# Designing a minibinder for an Actinomycetota antitoxin-domain protein

The target is an antitoxin Xre/MbcA/ParS-like toxin-binding domain-containing protein from Actinomycetota, possibly a single domain of it.

Target sequence: MTPAPPPPEGRLLVGPFLTEREFERRVHAPRGSVRDHAFLLRIDGLLSLEPVYPVFQLDGDVVRADMAWLVTLLKKTMSDLDACDWVYRHSDSLAGLTPIEWLNRSLSLEEAARAIPHG

The site includes a helical surface bearing target A65, A68, W69 and T72, with L109 and E110 nearby. Target loops contribute F39 and the acidic D59 and D61.

Starting binder, 86 residues: MSELSNEEMFLEFLKGMHEMGLLSDSQYRAAREAFERVKEELGEREESRSARVWPRAFQAVVRLYRRGASDEEVYEALRAIFRERR

Structure prediction before any mutation:
């Protein structure tokens, strides 16, 4: 009996994702205007040669301000890929909620920021 | 633990949206001027819920300008948001 294959790589990468052009269209940005910004998650090399942007950072067609606030802090200490992983992991510091659940309940942004891993 | 000030974060987000082309030059300047005027009017108060008003203020600027709001409408919205717990 052949053992089951190992699970996929350990990062939690929750879609959906947009290509750069799709992201630009979604937020009504001019073509070529969306680049690497401190308040956005942008992942290179995930699906194709082009970068992709997680949809969870949007509220409809607008950049989600609370997530953008948190992302800016996350990117001071980790990569975009690690930040994408962190926002979907349960945190004891956030009463067992994920950072996304915490923000969706409009709970303290300062406490979410304090939950960010530091060195 | 010294973190980023809420004002610094707000201004950085406006700058970032401008760099992305989601705020025009005039909208960016008007939003910054509106914020400075609101600050002067309110005396830079901090409330226990002040952290939540900053994302709301940022979101309001972006949403209003996208819907064609005037600079005055943006200013009034910022004023209302920052007075919320007055």
């Amino acid at each position: 009996m052949t053992p089951a294959p190992p699970p996929p790589e350990g990062r939690l990468l929750v879609g959906p994702f947009l290509t750069e052009r799709e992201f630009e269209r979604r937020v009504h940005a001019p073509r070529g205007s969306v680049r690497d910004h401190a308040f956005l998650l942008r992942i290179d090399g995930l699906l194709s040669l082009e970068p992709v942007y997680p949809v969870f950072q949007l509220d409809g067609d607008v950049v989600r301000a609370d997530m953008a606030w948190l992302v800016t802090l996350l990117k001071k200490t980790m990569s975009d890929l690690d930040a994408c992983d962190w926002v979907y992991r349960h945190s004891d510091s956030l009463a067992g909620l994920t950072p996304i659940e915490w923000l969706n309940r409009s709970l303290s942004l300062e406490e979410a920021a304090r939950a960010i891993p530091h060195g | 633990m010294s973190e980023l000030s809420n004002e610094e974060m707000f201004l950085e987000f406006l700058k970032g949206m401008h760099e992305m082309g989601l705020l025009s030059d005039s909208q960016y300047r008007a939003a910054r001027e509106a914020f400075e005027r609101v600050k002067e009017e309110l005396g830079e108060r901090e409330e226990s819920r002040s952290a939540r008003v900053w994302p709301r203020a940022f979101q309001a600027v972006v949403r209003l300008y996208r819907r064609g709001a005037s600079d005055e409408e943006v200013y009034e919205a910022l004023r209302a948001i920052f007075r919320e717990r007055r």

All structures and binding effects described here are computed, not measured. Each round makes one or more replacements in the baseline, the best design so far.

## Round 1

Binder N6, in helix 1, rests against target W69. What does N6S do?

Prediction: The replacement is expected to be harmless but brings no gain, so the baseline stays. Serine also meets W69, suggesting that this contact does not require asparagine.

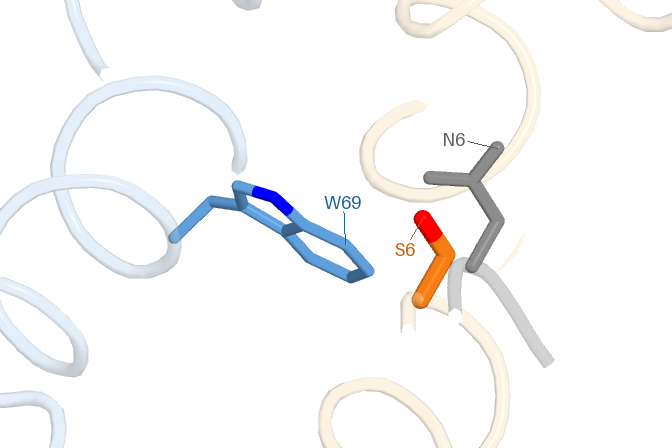
N6S beside target W69, with the old side chain gray, the new one orange and the target blue. Here and below, any dashes link polar atoms that lie close in one sampled model; the text goes by what most predictions agree on, which may be fewer bonds.

## Round 2

In binder helix 3, A51 grazes target E110, and R52 touches target S106 and hydrogen-bonds to its backbone. Binder R66 meets target H28 and holds D61 by a salt bridge and a backbone hydrogen bond. What follows from A51P, R52Q and R66K?

Prediction: Together they are predicted to boost binding, and all enter the baseline. P51 settles against target E110, Q52 moves to target L109, and K66 keeps only the salt bridge. No single replacement can be credited.

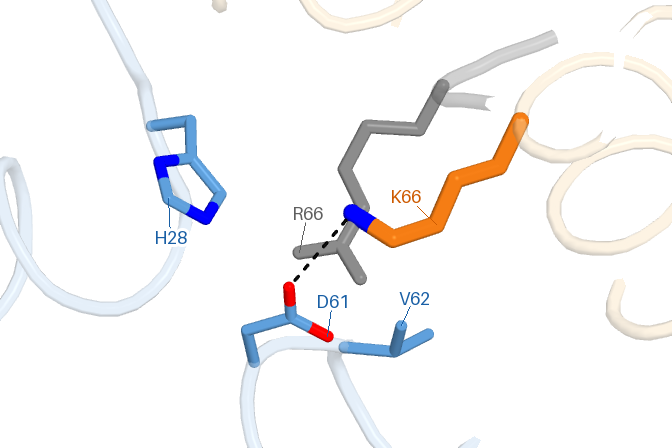
R66K with target H28, D61 and V62.

## Round 3

Binder E12, in helix 1, has no lasting contact with the target. How does E12W fare?

Prediction: Modelled binding diminishes sharply, and E12 stays. The binder cannot be placed reliably, so contacts offer no explanation. Trading a charged side chain for a bulky aromatic one may disturb the helix or its docking.

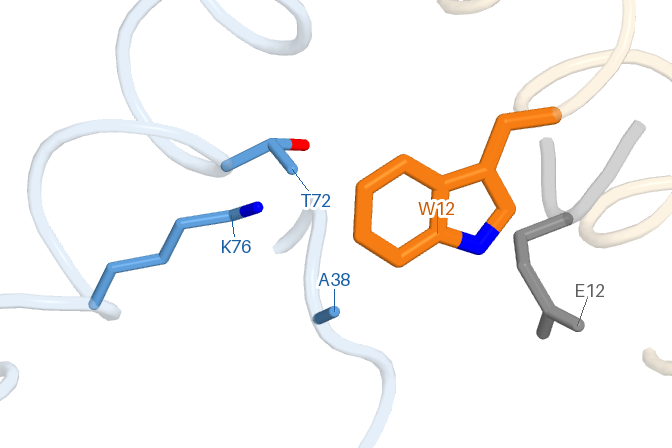
E12W with target A38, T72 and K76.

## Round 4

Binder M1 brushes target K76, binder F13 lies against target F39, A68, W69 and T72, and binder K66 pairs with target D61. What happens with M1W, F13Y and K66F?

Prediction: This set is predicted to be very harmful and is dropped. No dependable pose emerges. Burying a tyrosine hydroxyl or removing the lysine's charge could be costly, but the effects cannot be separated.

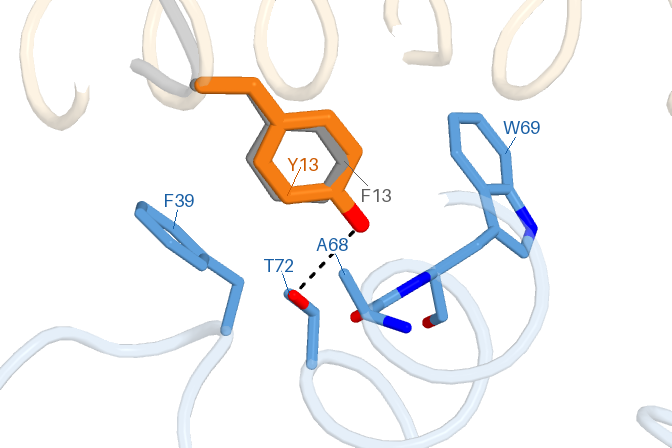
F13Y with target F39, A68, W69 and T72.

## Round 5

Binder M1 grazes target K76, binder N6 meets target W69, and binder loop residue L22 touches target V27 and A29. What do M1D, N6F and L22I do?

Prediction: They are predicted to diminish binding, and the baseline stands. D1 has no steady partner, F6 reaches target W69, L109 and E110, and I22 keeps leucine's partners. Binder L4 gains target K76, but binder M9 and F13 lose target L73 and T72, respectively. Helix 1 may sit less well despite the added contacts.

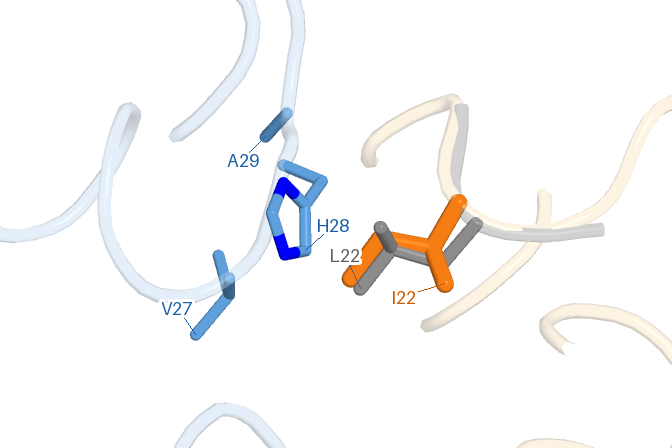
L22I with target V27, H28 and A29.

## Round 6

Binder Q52, in helix 3, leans on target L109. What is the effect of Q52L?

Prediction: Leucine is predicted to be harmful, so glutamine remains. L52 still touches target L109, leaving the decline unexplained by contacts. A hydrophobic neighbor does not necessarily call for a hydrophobic side chain.

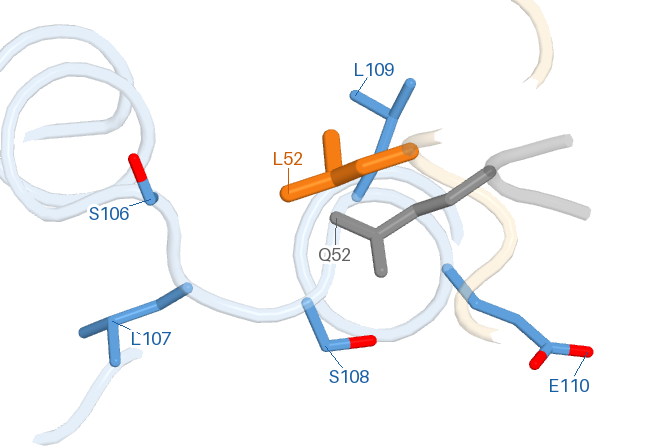
Q52L with target S106 through E110.

## Round 7

Binder P55, within helix 3, contacts target A65, W69 and L109. How does P55A compare?

Prediction: Alanine is predicted to be helpful and joins the baseline. It keeps only target A65, but binder P51 gains target W69 and L109, and binder L4 gains target K76. Binder K66 loses its salt bridge. Alanine restores the backbone NH that proline lacks, which may let the helix seat better.

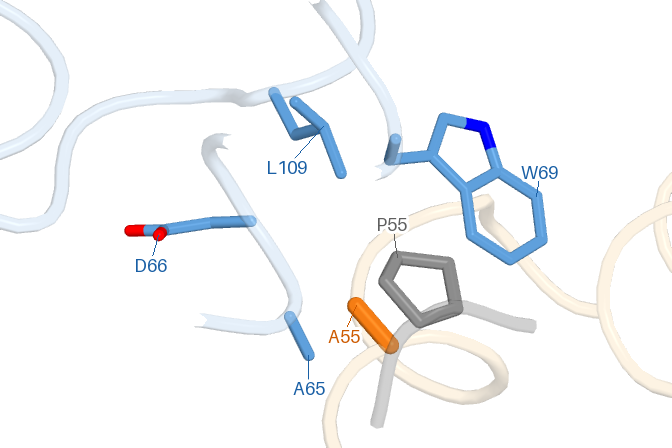
P55A with target A65, D66, W69 and L109.

## Round 8

Binder F10 skims target W69, while binder F13 contacts target F39, A68, W69 and T72. Binder Q59 hydrogen-bonds to the backbone of target V63 and A65 and rests on R64 and A65. What comes of F10I, F13E and Q59R?

Prediction: A large loss of binding is predicted, and none is kept. The complex has no reliable arrangement. Placing glutamate against a mostly nonpolar patch is a plausible cause, though the other replacements may contribute.

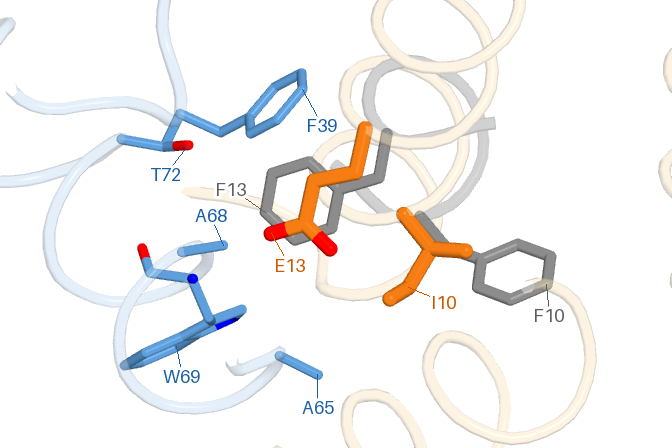
F13E and F10I with target F39, A65, A68, W69 and T72.

## Round 9

Binder F58, in helix 3, sits against target A65. What does F58N bring?

Prediction: Asparagine is predicted to boost binding and is carried forward. It hydrogen-bonds to target W69. Binder F13, M17 and A55 gain target A65, V63 and W69, respectively, while F13 loses target F39 and W69, and binder L4 loses target K76. A smaller, polar side chain may satisfy the tryptophan's ring NH while letting its neighbors repack.

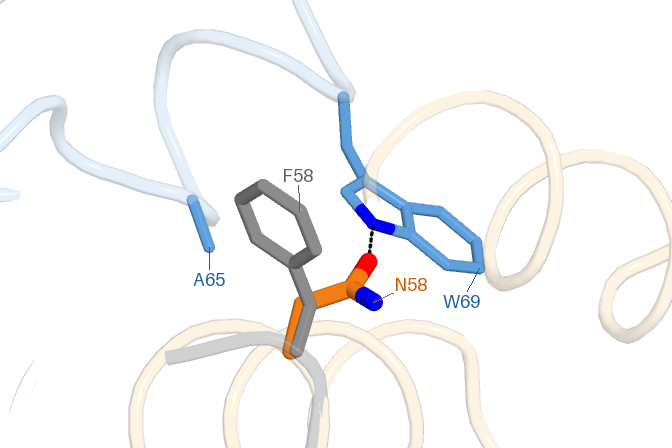
F58N with target A65 and W69.

## Round 10

Binder Q59, in helix 3, still bonds to the backbone of target V63 and A65 and touches R64 and A65. What does Q59R do alone?

Prediction: Computed binding diminishes, so Q59 stays. Arginine only brushes target D59 and A65, and binder N6, W54 and A55 all lose target W69. Glutamine's amide both donates and accepts hydrogen bonds, which probably suits this stretch of backbone.

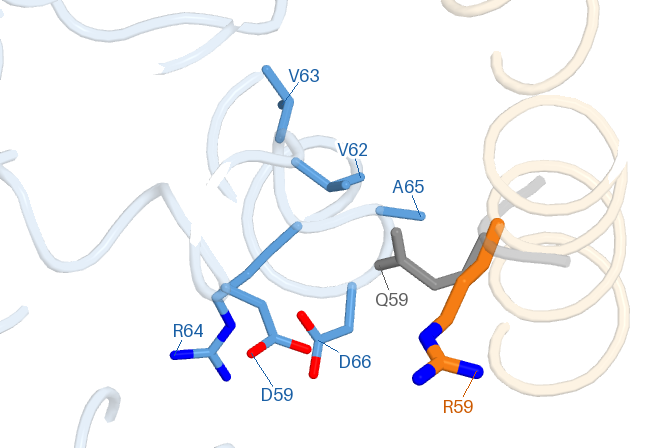
Q59R with target D59, V63, R64 and A65.

## Round 11

Binder A55 touches target W69, binder Q59 bonds to the backbone of target V63 and A65, and binder R63 forms a salt bridge with target D59. How do A55G, Q59K and R63Y fare?

Prediction: The combination is predicted to diminish binding greatly and is discarded. K59 takes over the salt bridge but lacks the backbone bonds, G55 grazes target A65, and Y63 has no steady partner. Binder N6 and W54 lose target W69, and binder M17 loses target F39. Lost hydrogen bonds and a helix loosened by glycine may both matter.

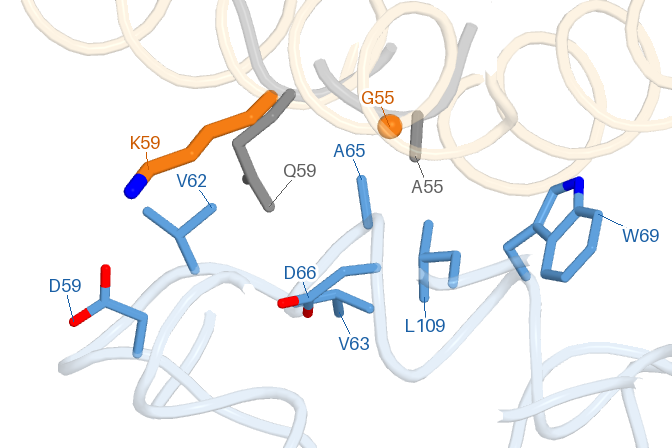
Q59K and A55G with target D59, V63, A65 and W69.

## Round 12

Binder M1, in the N-terminal loop, now has no stable target contact. Does M1L matter?

Prediction: Binding is predicted to be essentially unchanged, and the baseline holds. Leucine finds no partner either, consistent with a peripheral position.

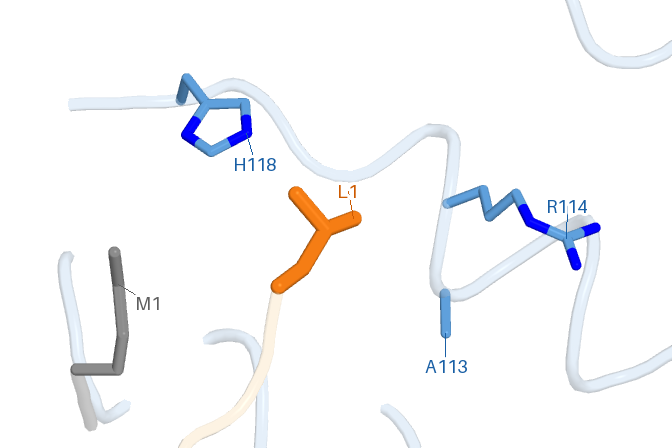
M1L with target A113, R114 and H118, the old binder overlaid on the new pose.

## Round 13

Binder M9, in helix 1, lies across target W69, T72 and L73. What results from M9P?

Prediction: Proline is predicted to be harmless, though it is not adopted. It only skims target W69 and T72. Binder W54 and A55 lose target W69, and binder Q52 trades its hydrogen bond to the target L109 backbone for contact with S108. Binder N6 gains a hydrogen bond to target W69 and binder F13 regains target F39, which may offset the losses.

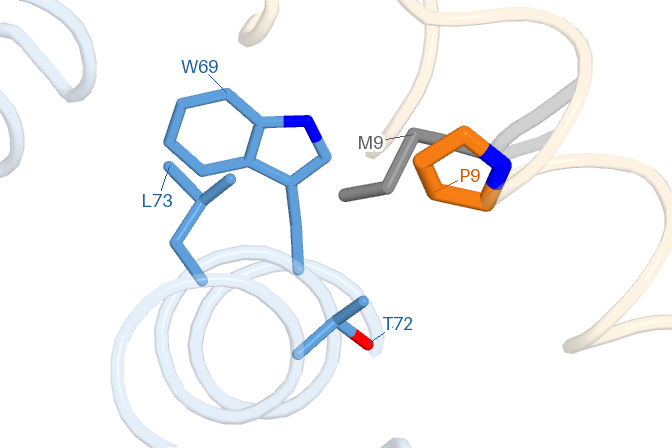
M9P with target W69, T72 and L73.

## Round 14

Binder F10, in helix 1, makes glancing contact with target W69. What about F10Y?

Prediction: The expected effect is neutral, so F10 remains. Tyrosine touches W69 just as lightly, and its hydroxyl apparently adds little.

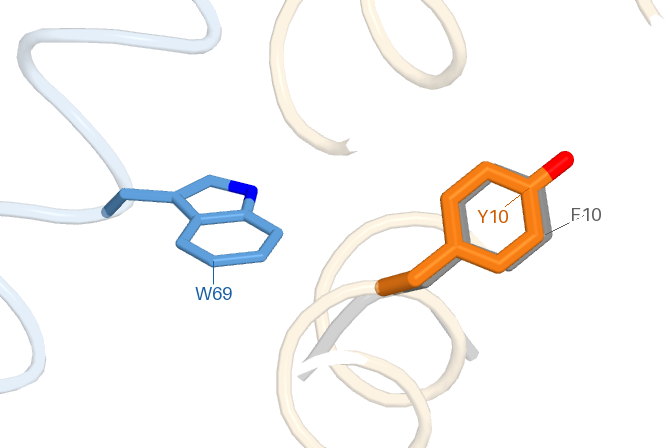
F10Y beside target W69.

## Round 15

Binder P51, in helix 3, contacts target W69, L109 and E110. What happens when P51A restores the starting residue?

Prediction: Modelled binding stays about level, and P51 is retained. Alanine keeps those partners and adds a hydrogen bond from its backbone to target E110. Proline therefore seems dispensable in this baseline.

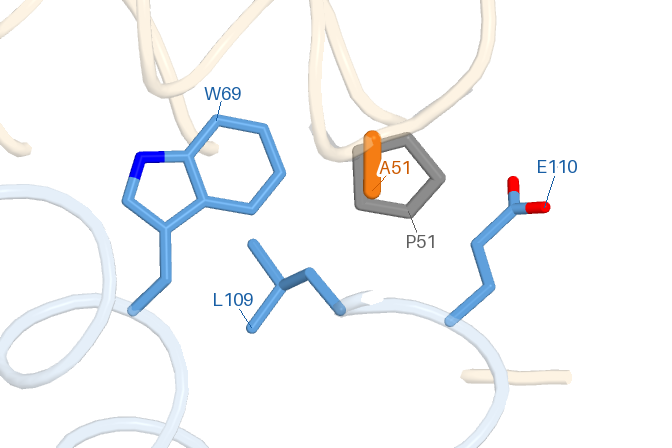
P51A with target W69, L109 and E110.

## Round 16

Binder N6 still rests on target W69. How does N6Q compare?

Prediction: The longer amide is predicted to be harmless, without benefit, and N6 stays. Like serine, glutamine keeps the W69 contact, suggesting tolerance for polar side chains of different lengths.

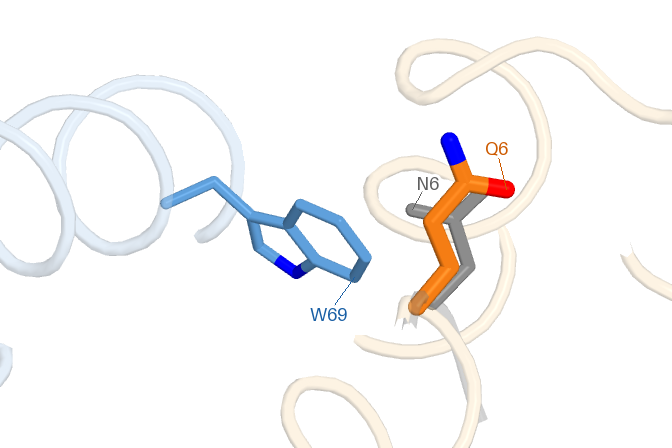
N6Q beside target W69.

## What this target wants from a binder

The best design carries A51P, R52Q, P55A, F58N and R66K. It is predicted to bind far better than the start, with a confidently modelled interface.

Final binder: MSELSNEEMFLEFLKGMHEMGLLSDSQYRAAREAFERVKEELGEREESRSPQVWARANQAVVRLYKRGASDEEVYEALRAIFRERR

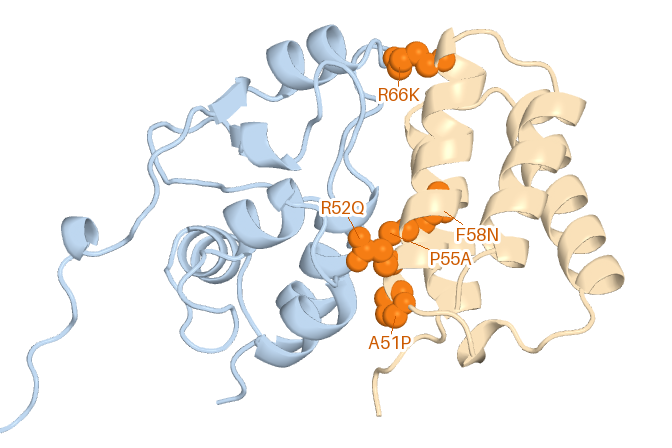
The final complex, with the target pale blue, the binder pale orange and side chains that differ from the start as orange spheres.

The predictions favor neutral amides along binder helix 3: N58 to hydrogen-bond with target W69, Q59 for the backbone of target V63 and A65, and Q52 for the backbone of target L109. They prefer alanine to proline at binder position 55 and accept either at 51. Binder W54 also rests on target W69, while the basic R63 and K66 face the target's acidic loop.

Binder F13, M17, M20 and L22 supply hydrophobic contacts, including target A68, F39 and V27, although none was replaced alone. Binder positions 1, 6, 9 and 10 tolerate the single replacements tried.

The predictions argue against tryptophan at binder position 12, leucine at 52 and arginine at 59. Tyrosine or glutamate at 13, glycine at 55 and lysine at 59 also warrant caution, but they appear only in combinations, so their own effects remain uncertain.